Q: The target is a heme iron utilization protein from Pseudomonadota: MTIKNINSDLEERLNEVKNGVINHMNKDHAEANLTYVRALAGVPDATSARIIDFDQFRVSLTAETLNGSSNVQVQFLEPLEKSEDIRPALIKLLKYARTRG

The starting nanobody, numbered sequentially along its chain, is: EVQLVESGGGVVQPGGSLRLSCAASGFTVSTYAMYWYRQAAGIERELIASIIPGFGTRYVDSVKGRFTISRDNSENTMYLQMNSLRAEDTGLYYCARWGGSGRLTGGGPDYWGQGTLVTVSS

The two are predicted to dock like this:
Amino acid sequence: MTIKNINSDLEERLNEVKNGVINHMNKDHAEANLTYVRALAGVPDATSARIIDFDQFRVSLTAETLNGSSNVQVQFLEPLEKSEDIRPALIKLLKYARTRG
Amino acid sequence: EVQLVESGGGVVQPGGSLRLSCAASGFTVSTYAMYWYRQAAGIERELIASIIPGFGTRYVDSVKGRFTISRDNSENTMYLQMNSLRAEDTGLYYCARWGGSGRLTGGGPDYWGQGTLVTVSS
């Protein structure tokens, strides 16, 4: 089963900004990361979370609990179409997470 | 178990209309982002419409103004109303649900229907 992947140009553009976005989210938005894993990734007892990667379709995180860590992925609500979409997509995902709990 | 079953496809002339249905079970449609994708022959599936709780609906440019995604919570069903159909709309139409998390899989939604065929020809 294959989903239309716009192209390798998008993945290249995302890779150019990836480290900056990840570092910013982990440094300045740890509460958002925690919300993603608690509300959307099935780790309601997470005590912290860090983004480790993203691509056009999903953000990957490590969630920490008192009993250990888990690697999880959370789909973006819509696939990214350009690299400028990443920040709005993370904001939209956070708002969606808050409506779910 | 999550299941999605599409129906309503068929053969229609250019300019005609069809309404597709996506009957859902195993979850409540009103609480999940849901999508319509289409797949023309020899092409990968493409997202064409989404309905996201709290954020409304979005469409790709090629269907904007002609297609309307909606849901009926009492029937636990999502719809795609397709008007002003064109030959380029021919394809297999899938409904899909936002899959959430916990999987290390490929792109896109994790839950799909089997598809319903729409053929627009004179």
């Amino acid at each position: 089963m294959t989903i239309k992947n716009i192209n390798s140009d998008l993945e290249e553009r995302l890779n150019e900004v990836k480290n900056g976005v990840i570092n910013h989210m982990n440094k300045d938005h740890a509460e958002a990361n925690l919300t993603y894993v608690r509300a959307l990734a099935g780790v309601p007892d997470a005590t912290s979370a860090r983004i480790i990667d993203f691509d056009q379709f999903r953000v990957s995180l490590t969630a920490e609990t008192l009993n250990g860590s888990s690697n999880v992925q959370v789909q973006f609500l819509e696939p990214l179409e350009k690299s400028e979409d990443i920040r709005p997509a993370l904001i939209k995902l956070l708002k969606y997470a808050r409506t779910r709990g | 178990e999550v299941q999605l079953v599409e129906s309503g496809g068929g053969v229609v002339q250019p300019g005609g209309s069809l309404r597709l249905s996506c009957a859902a079970s195993g979850f409540t449609v009103s609480t999940y982002a849901m999508y319509w994708y289409r797949q023309a022959a020899g092409i990968e599936r493409e997202l064409i419409a989404s309905i996201i709780p709290g954020f409304g609906t979005r469409y790709v440019d090629s269907v904007k103004g002609r297609f309307t995604i909606s849901r009926d919570n009492s029937e636990n069903t999502m719809y795609l109303q397709m008007n002003s159909l064109r030959a380029e709309d021919t394809g297999l139409y899938y409904c899909a649900r936002w899959g959430g998390s916990g999987r290390l899989t490929g792109g896109g939604p994790d839950y799909w229907g089997q598809g319903t065929l729409v053929t627009v020809s004179s």

A: All structures and binding outcomes here are computed, so they are plausible estimates rather than measurements.

Q: Round one gives the binder glutamine in place of Arg58 in CDR2, with isoleucine in place of Arg103 and asparagine in place of Gly107 in CDR3. What happens?

A: Predicted binding is greatly reduced, so the start remains the running best. Binder Arg58 forms a salt bridge with target Glu78, while the other two residues only graze the target. Losing that charge pair is a plausible cause, but the variant has no reliable pose and the edits cannot be separated.

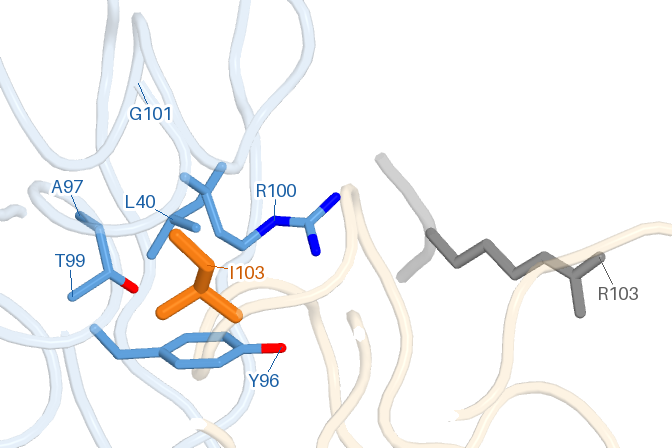
Isoleucine in place of Arg103, overlaid on the earlier pose near target Leu40, Tyr96 and Arg100, with the old side chain gray, the new one orange and target residues blue. Dashes in these pictures mark polar contacts in a single prediction; the text goes by what most predictions agree on, which may be fewer bonds.

Q: What about glycine in place of Ala33 and lysine in place of Tyr35 in CDR1, plus tyrosine in place of Phe55 in CDR2?

A: This is a far poorer predicted binder, and its placement is uncertain. Originally, Ala33's backbone hydrogen-bonds to target Tyr96, Tyr35 rests on target Leu77 and bonds to its backbone, and Phe55 lies against target Lys92 and Lys95. Putting a charge beside that leucine may be costly, though any of the edits could contribute.

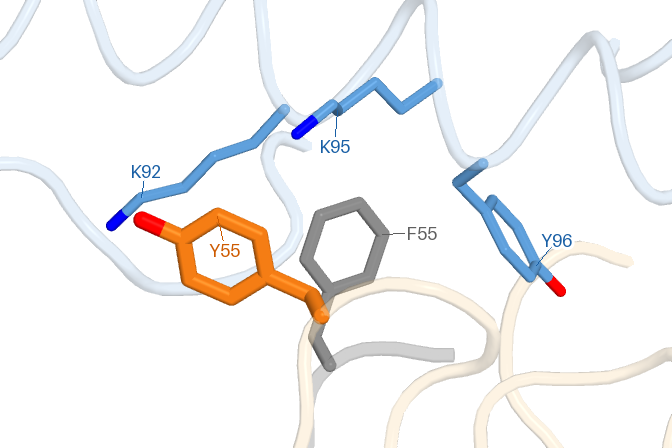
Tyrosine in place of Phe55, beside target Lys92, Lys95 and Tyr96.

Q: And serine in place of Thr31, in CDR1?

A: Predicted binding is essentially unchanged, so threonine stays. Both residues hydrogen-bond to target Arg100 through their backbone, which suggests threonine's extra methyl matters little.

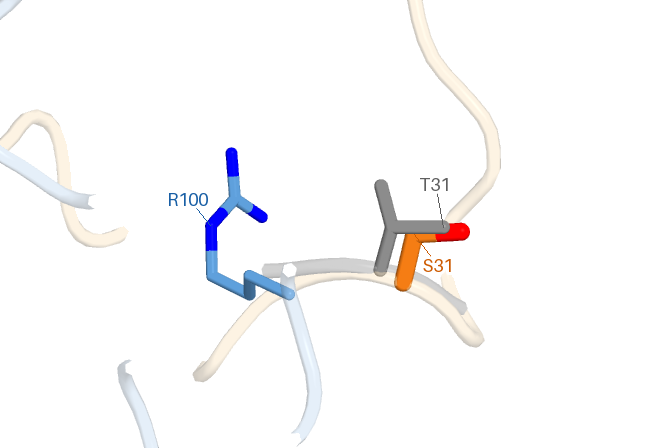
Serine in place of Thr31, beside target Arg100.

Q: How does CDR3 take lysine in place of Gly100, tyrosine in place of Ser101 and threonine in place of Leu104?

A: The modelled interface deteriorates sharply. In the running best, Gly100 makes backbone hydrogen bonds to target Gln75, Ser101 skims the target around Leu40, and Leu104 leans on target Gln73. Larger side chains might crowd this close approach, but there is no dependable pose to confirm it.

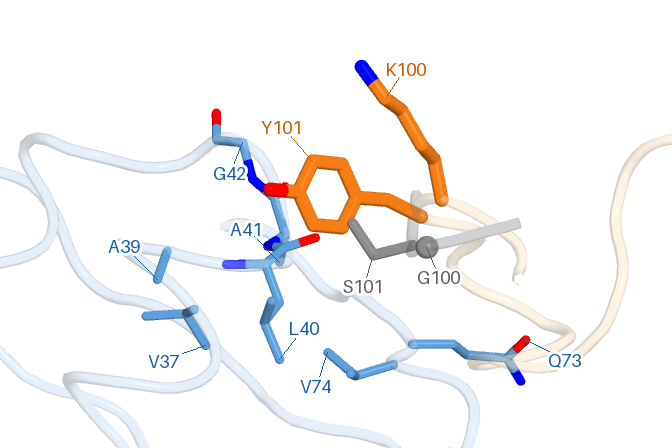
Tyrosine in place of Ser101 and lysine in place of Gly100, overlaid on the earlier pose near target Leu40, Ala41, Gln73 and Val74.

Q: Round five has valine in place of Ile52 in CDR2 and phenylalanine in place of Pro109 in CDR3. How does it fare?

A: It underperforms in silico. Ile52 nestles against target Leu77, Glu78 and Tyr96, whereas Pro109 only brushes target Gln75. The shorter valine may fill its space less well, although paired edits and an uncertain pose leave the cause open.

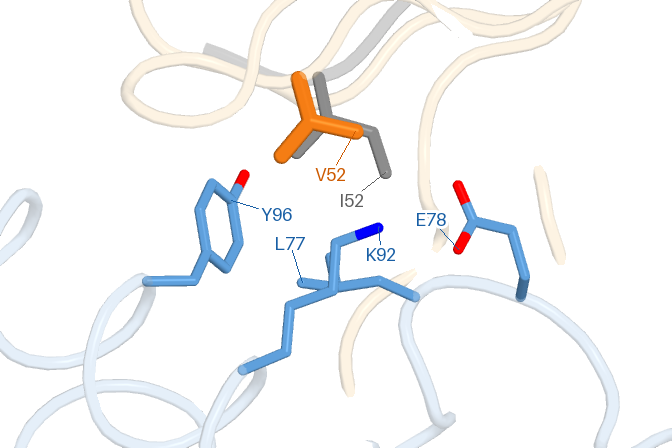
Valine in place of Ile52, with target Leu77, Glu78, Lys92 and Tyr96.

Q: What does valine in place of Ala33 do alone?

A: Predicted binding is reduced. Alanine's backbone bonds to target Tyr96, and a branched side chain may fit awkwardly so close to that ring. The variant cannot be placed well enough to tell.

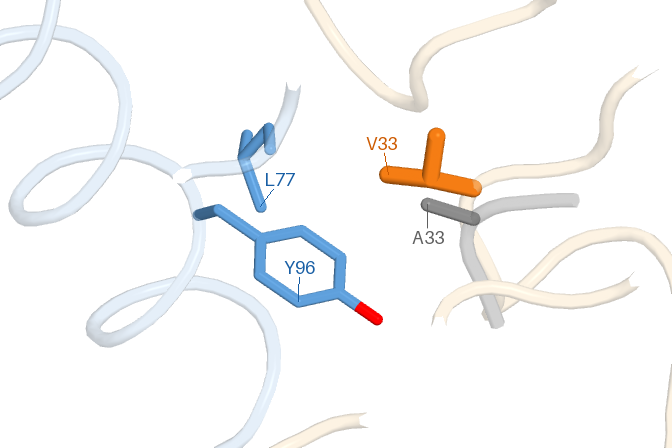
Valine in place of Ala33, near target Leu77 and Tyr96.

Q: And leucine in place of Gly99, in CDR3?

A: That is a poorer predicted binder, without a trustworthy pose. Gly99's backbone hydrogen-bonds to target Gln75, and leucine may need more room or restrict the shape the loop can take there.

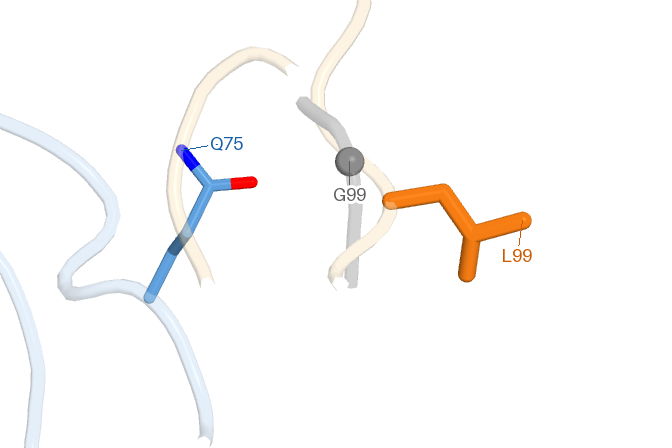
Leucine in place of Gly99, overlaid on the earlier pose by target Gln75.

Q: What comes of isoleucine in place of Leu104?

A: Predicted binding holds level, and leucine is kept. Isoleucine still sits against target Gln73 and adds a backbone hydrogen bond to it, with no evident benefit. These similarly sized side chains appear interchangeable here.

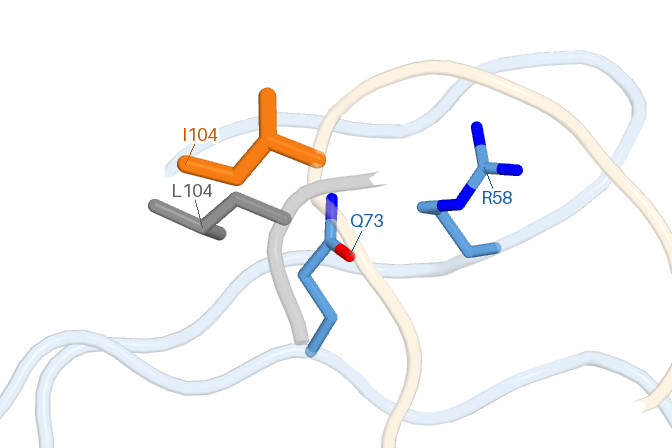
Isoleucine in place of Leu104, near target Arg58 and Gln73.

Q: Round nine pairs glutamine in place of Tyr32 in CDR1 with arginine in place of Thr105 in CDR3. What is the result?

A: It performs about the same in silico and is not carried forward. Tyr32's packing against target Arg100 gives way to a faint touch on target Tyr96, and position 105 loses its marginal contacts. Binder Pro53 also stops packing against target Tyr96, and Gly99 loses its bond to target Gln75. The contacts do not explain why these losses cost so little.

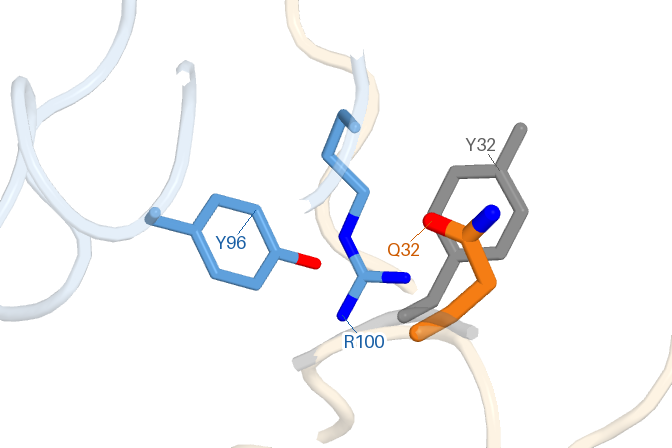
Glutamine in place of Tyr32, with target Tyr96 and Arg100.

Q: How about histidine in place of Arg103?

A: The modelled interface is about as good, so the start is still the running best. Arginine only grazes target Gln73, and histidine finds no lasting partner, suggesting a minor role in this pose. Binder Arg45's packing with target Met1 and Gly99's bond to target Gln75 also drop out.

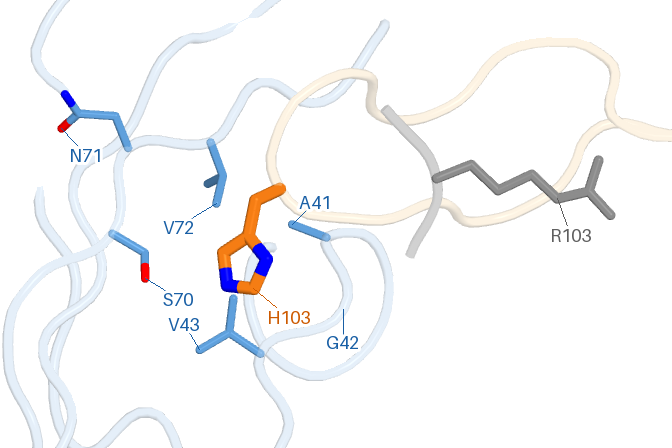
Histidine in place of Arg103, near target Ala41, Ser70 and Val72, with the old binder overlaid on the new pose.

Q: And proline in place of Ala33?

A: This is a better predicted binder and becomes the running best. Proline packs against target Tyr96, replacing alanine's backbone hydrogen bond. Binder Trp98 gains a bond to the backbone of target Phe76, while Pro53 loses its packing with target Tyr96. The compact ring probably suits the tyrosine's flat face and may stiffen CDR1.

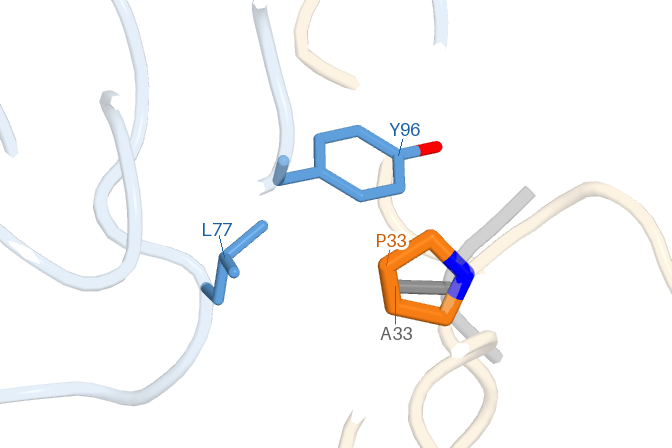
Proline in place of Ala33, near target Leu77 and Tyr96.

Q: What happens with leucine in place of Pro33?

A: Predicted binding is greatly reduced, and no convincing pose replaces proline's fit against target Tyr96. Taken with valine's result, this suggests that shape matters here more than hydrophobicity alone.

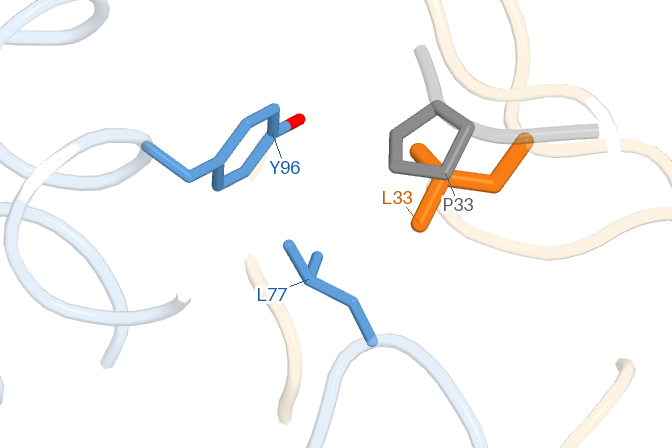
Leucine in place of Pro33, near target Leu77 and Tyr96.

Q: What about glutamine in place of Ile52 with tryptophan in place of Arg103?

A: The pair underperforms by a wide margin in silico, with unresolved placement. In the running best, Ile52 packs against target Leu77 and Glu78, while Arg103 lightly touches the target around Ala41 and Ser70. A polar amide may suit the leucine poorly, or tryptophan may be too bulky; neither effect is isolated.

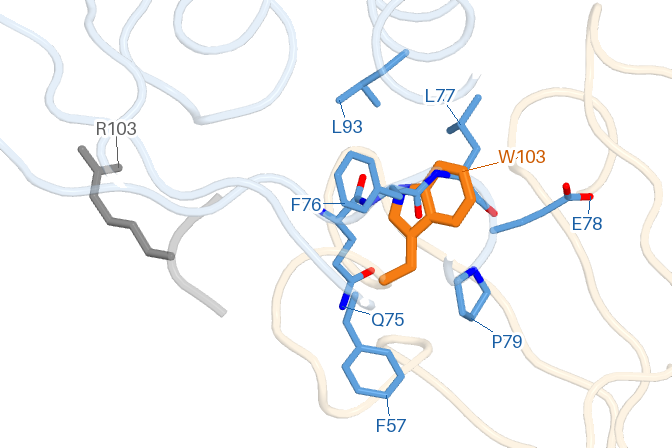
Tryptophan in place of Arg103, overlaid on the earlier pose with target Gln75, Phe76, Leu77 and Glu78.

Q: Round fourteen puts alanine in place of Pro53 in CDR2 and glutamate in place of Gly100. How does it compare?

A: Predicted binding is about unchanged, and neither edit is kept. Position 53 loses a slight touch on target Tyr96, while Glu100 trades glycine's backbone bond to target Gln75 for a salt bridge with target Arg100. Binder Leu47 replaces Ile52 against target Glu78, Thr31 loses a bond to target Tyr96, and Trp98 no longer packs against target Leu40. Gains and losses may cancel.

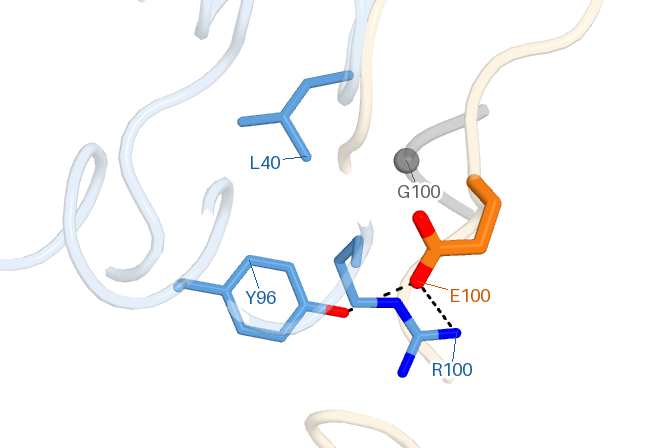
Glutamate in place of Gly100, near target Leu40, Tyr96 and Arg100, with the old binder overlaid on the new pose.

Q: And tryptophan in place of Tyr35?

A: The modelled interface deteriorates. Tyrosine both packs against target Leu77 and hydrogen-bonds to its backbone, whereas tryptophan merely brushes target Gln75 and Leu77. The larger ring, lacking the hydroxyl, apparently cannot do the same double duty.

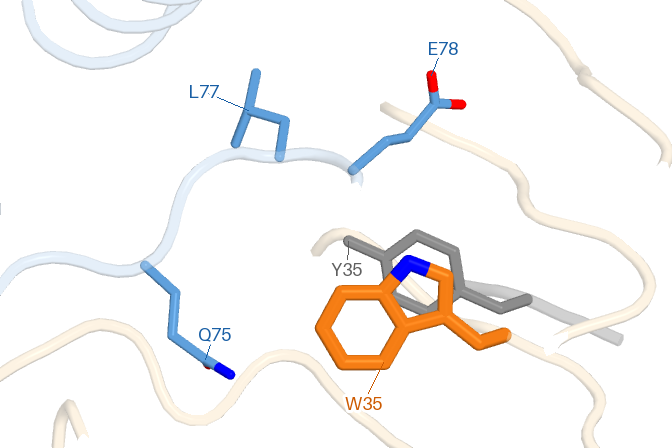
Tryptophan in place of Tyr35, with target Gln75, Leu77 and Glu78.

Q: What does glutamine in place of Leu104 do?

A: It roughly ties in silico, so leucine remains. In this background leucine only skims target Gln73 and Gln75, and glutamine similarly skims target Arg58 and Gln73, while binder Glu44 gains a bond to target Asn5's backbone. Such loose contact may explain why a polar side chain is tolerated.

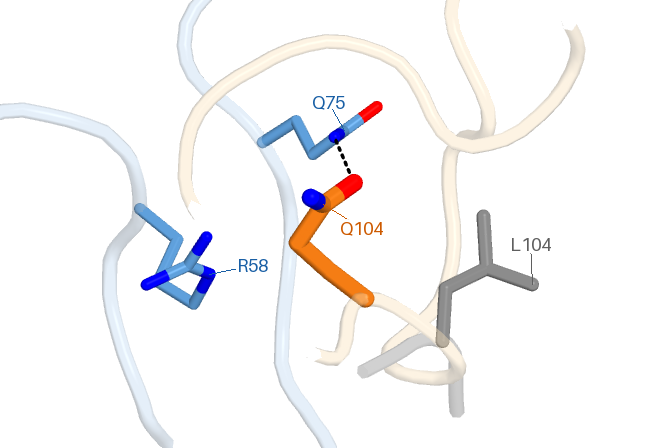
Glutamine in place of Leu104, near target Arg58 and Gln75.

Q: How about glycine in place of Thr105 with phenylalanine in place of Pro109?

A: Predicted binding is improved, and both edits join the running best. Phe109 packs against target Arg58, where proline only grazed target Gln75, and Gly105 lightly touches target Gln73, where threonine had no stable contact. Binder Leu104 gains packing and a backbone bond with target Asn71, and Leu47 meets target Glu78. Thr31's bond to target Tyr96 and Glu44's packing with target Ile3 are lost.

Aromatic rings pair well with arginine, and glycine may let the loop settle, but neither edit earns sole credit. Phenylalanine's presence here hints that valine was the liability in round five, though the backgrounds differ.

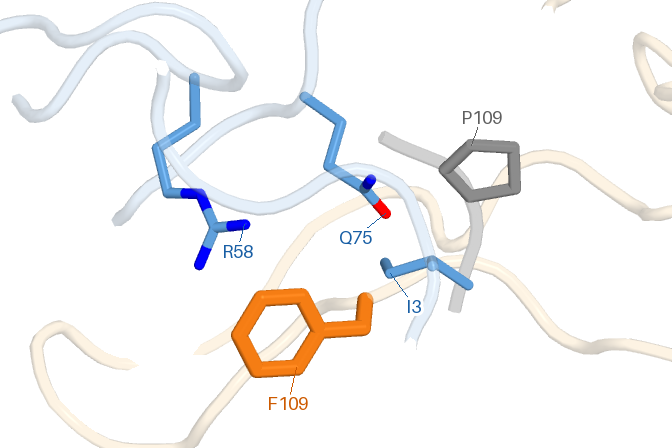
Phenylalanine in place of Pro109, near target Ile3, Arg58 and Gln75, with the old binder overlaid on the new pose.

Q: What comes of glycine in place of Ser101, tyrosine in place of Gly107 and glutamine in place of Gly108, all in CDR3?

A: The variant outperforms the running best in silico and replaces it. Ser101 bonds to target Leu40's backbone and packs against target Ala41 and Val74; glycine instead bonds to Leu40 backbone to backbone, perhaps by approaching more closely. Gly107 and Gly108 only brush the target, and afterwards Tyr107 has no steady partner and Gln108 just grazes target Met1. Which edit matters is unresolved.

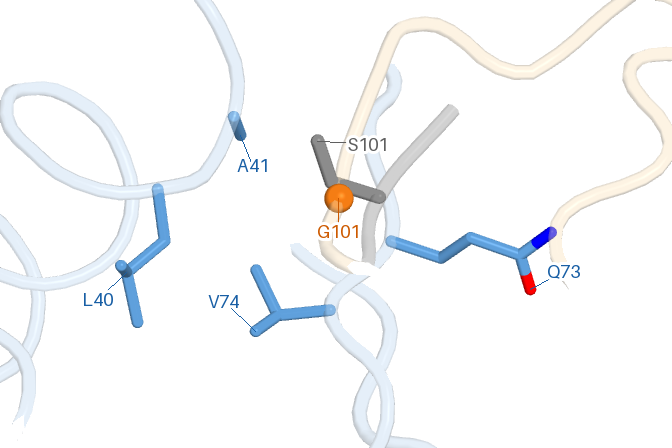
Glycine in place of Ser101, with target Leu40, Ala41, Gln73 and Val74.

Q: Which design ranks highest overall?

A: That one, a far better predicted binder than the start, carrying Pro33, Gly101, Gly105, Tyr107, Gln108 and Phe109: EVQLVESGGGVVQPGGSLRLSCAASGFTVSTYPMYWYRQAAGIERELIASIIPGFGTRYVDSVKGRFTISRDNSENTMYLQMNSLRAEDTGLYYCARWGGGGRLGGYQFDYWGQGTLVTVSS

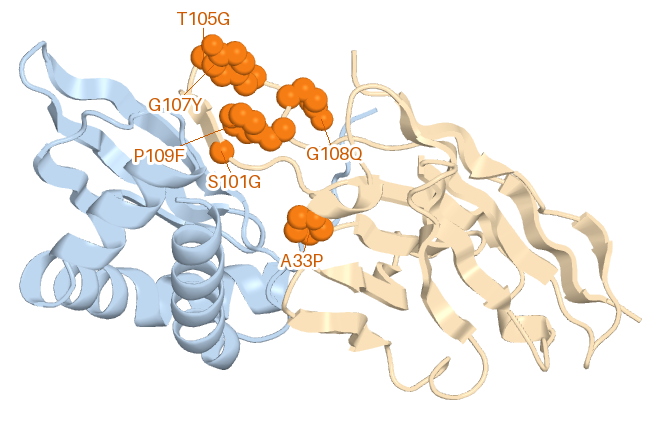
The whole final complex, with the target pale blue, the binder pale orange and side chains that differ from the start as orange spheres.

Q: What does this target want from a binder?

A: The predictions favor close-fitting aromatic and nonpolar side chains around target Leu77 and Tyr96: on the binder, a compact proline at 33, a hydrogen-bonding tyrosine at 35, and Ile52, Phe55 and Trp98. Binder Ser50 and Arg58 supply a hydrogen bond and an opposite charge to target Glu78. Beyond positions 33 and 35, those preferences rest on contacts or combined edits.

In CDR3, they favor glycines from 99 to 102, whose backbone bonds to target Gln75, Leu40 and Gln73, with Leu104 against target Asn71 and Gln73, and Phe109 now also against Gln73. Binder positions 31, 103 and 104 tolerate some change, as does 100 when glutamate arrives alongside Ala53.

They disfavor valine or leucine at 33, tryptophan at 35 and leucine at 99. Less certainly, they argue against shortening Ile52, making it polar, or removing the charge of binder Arg58.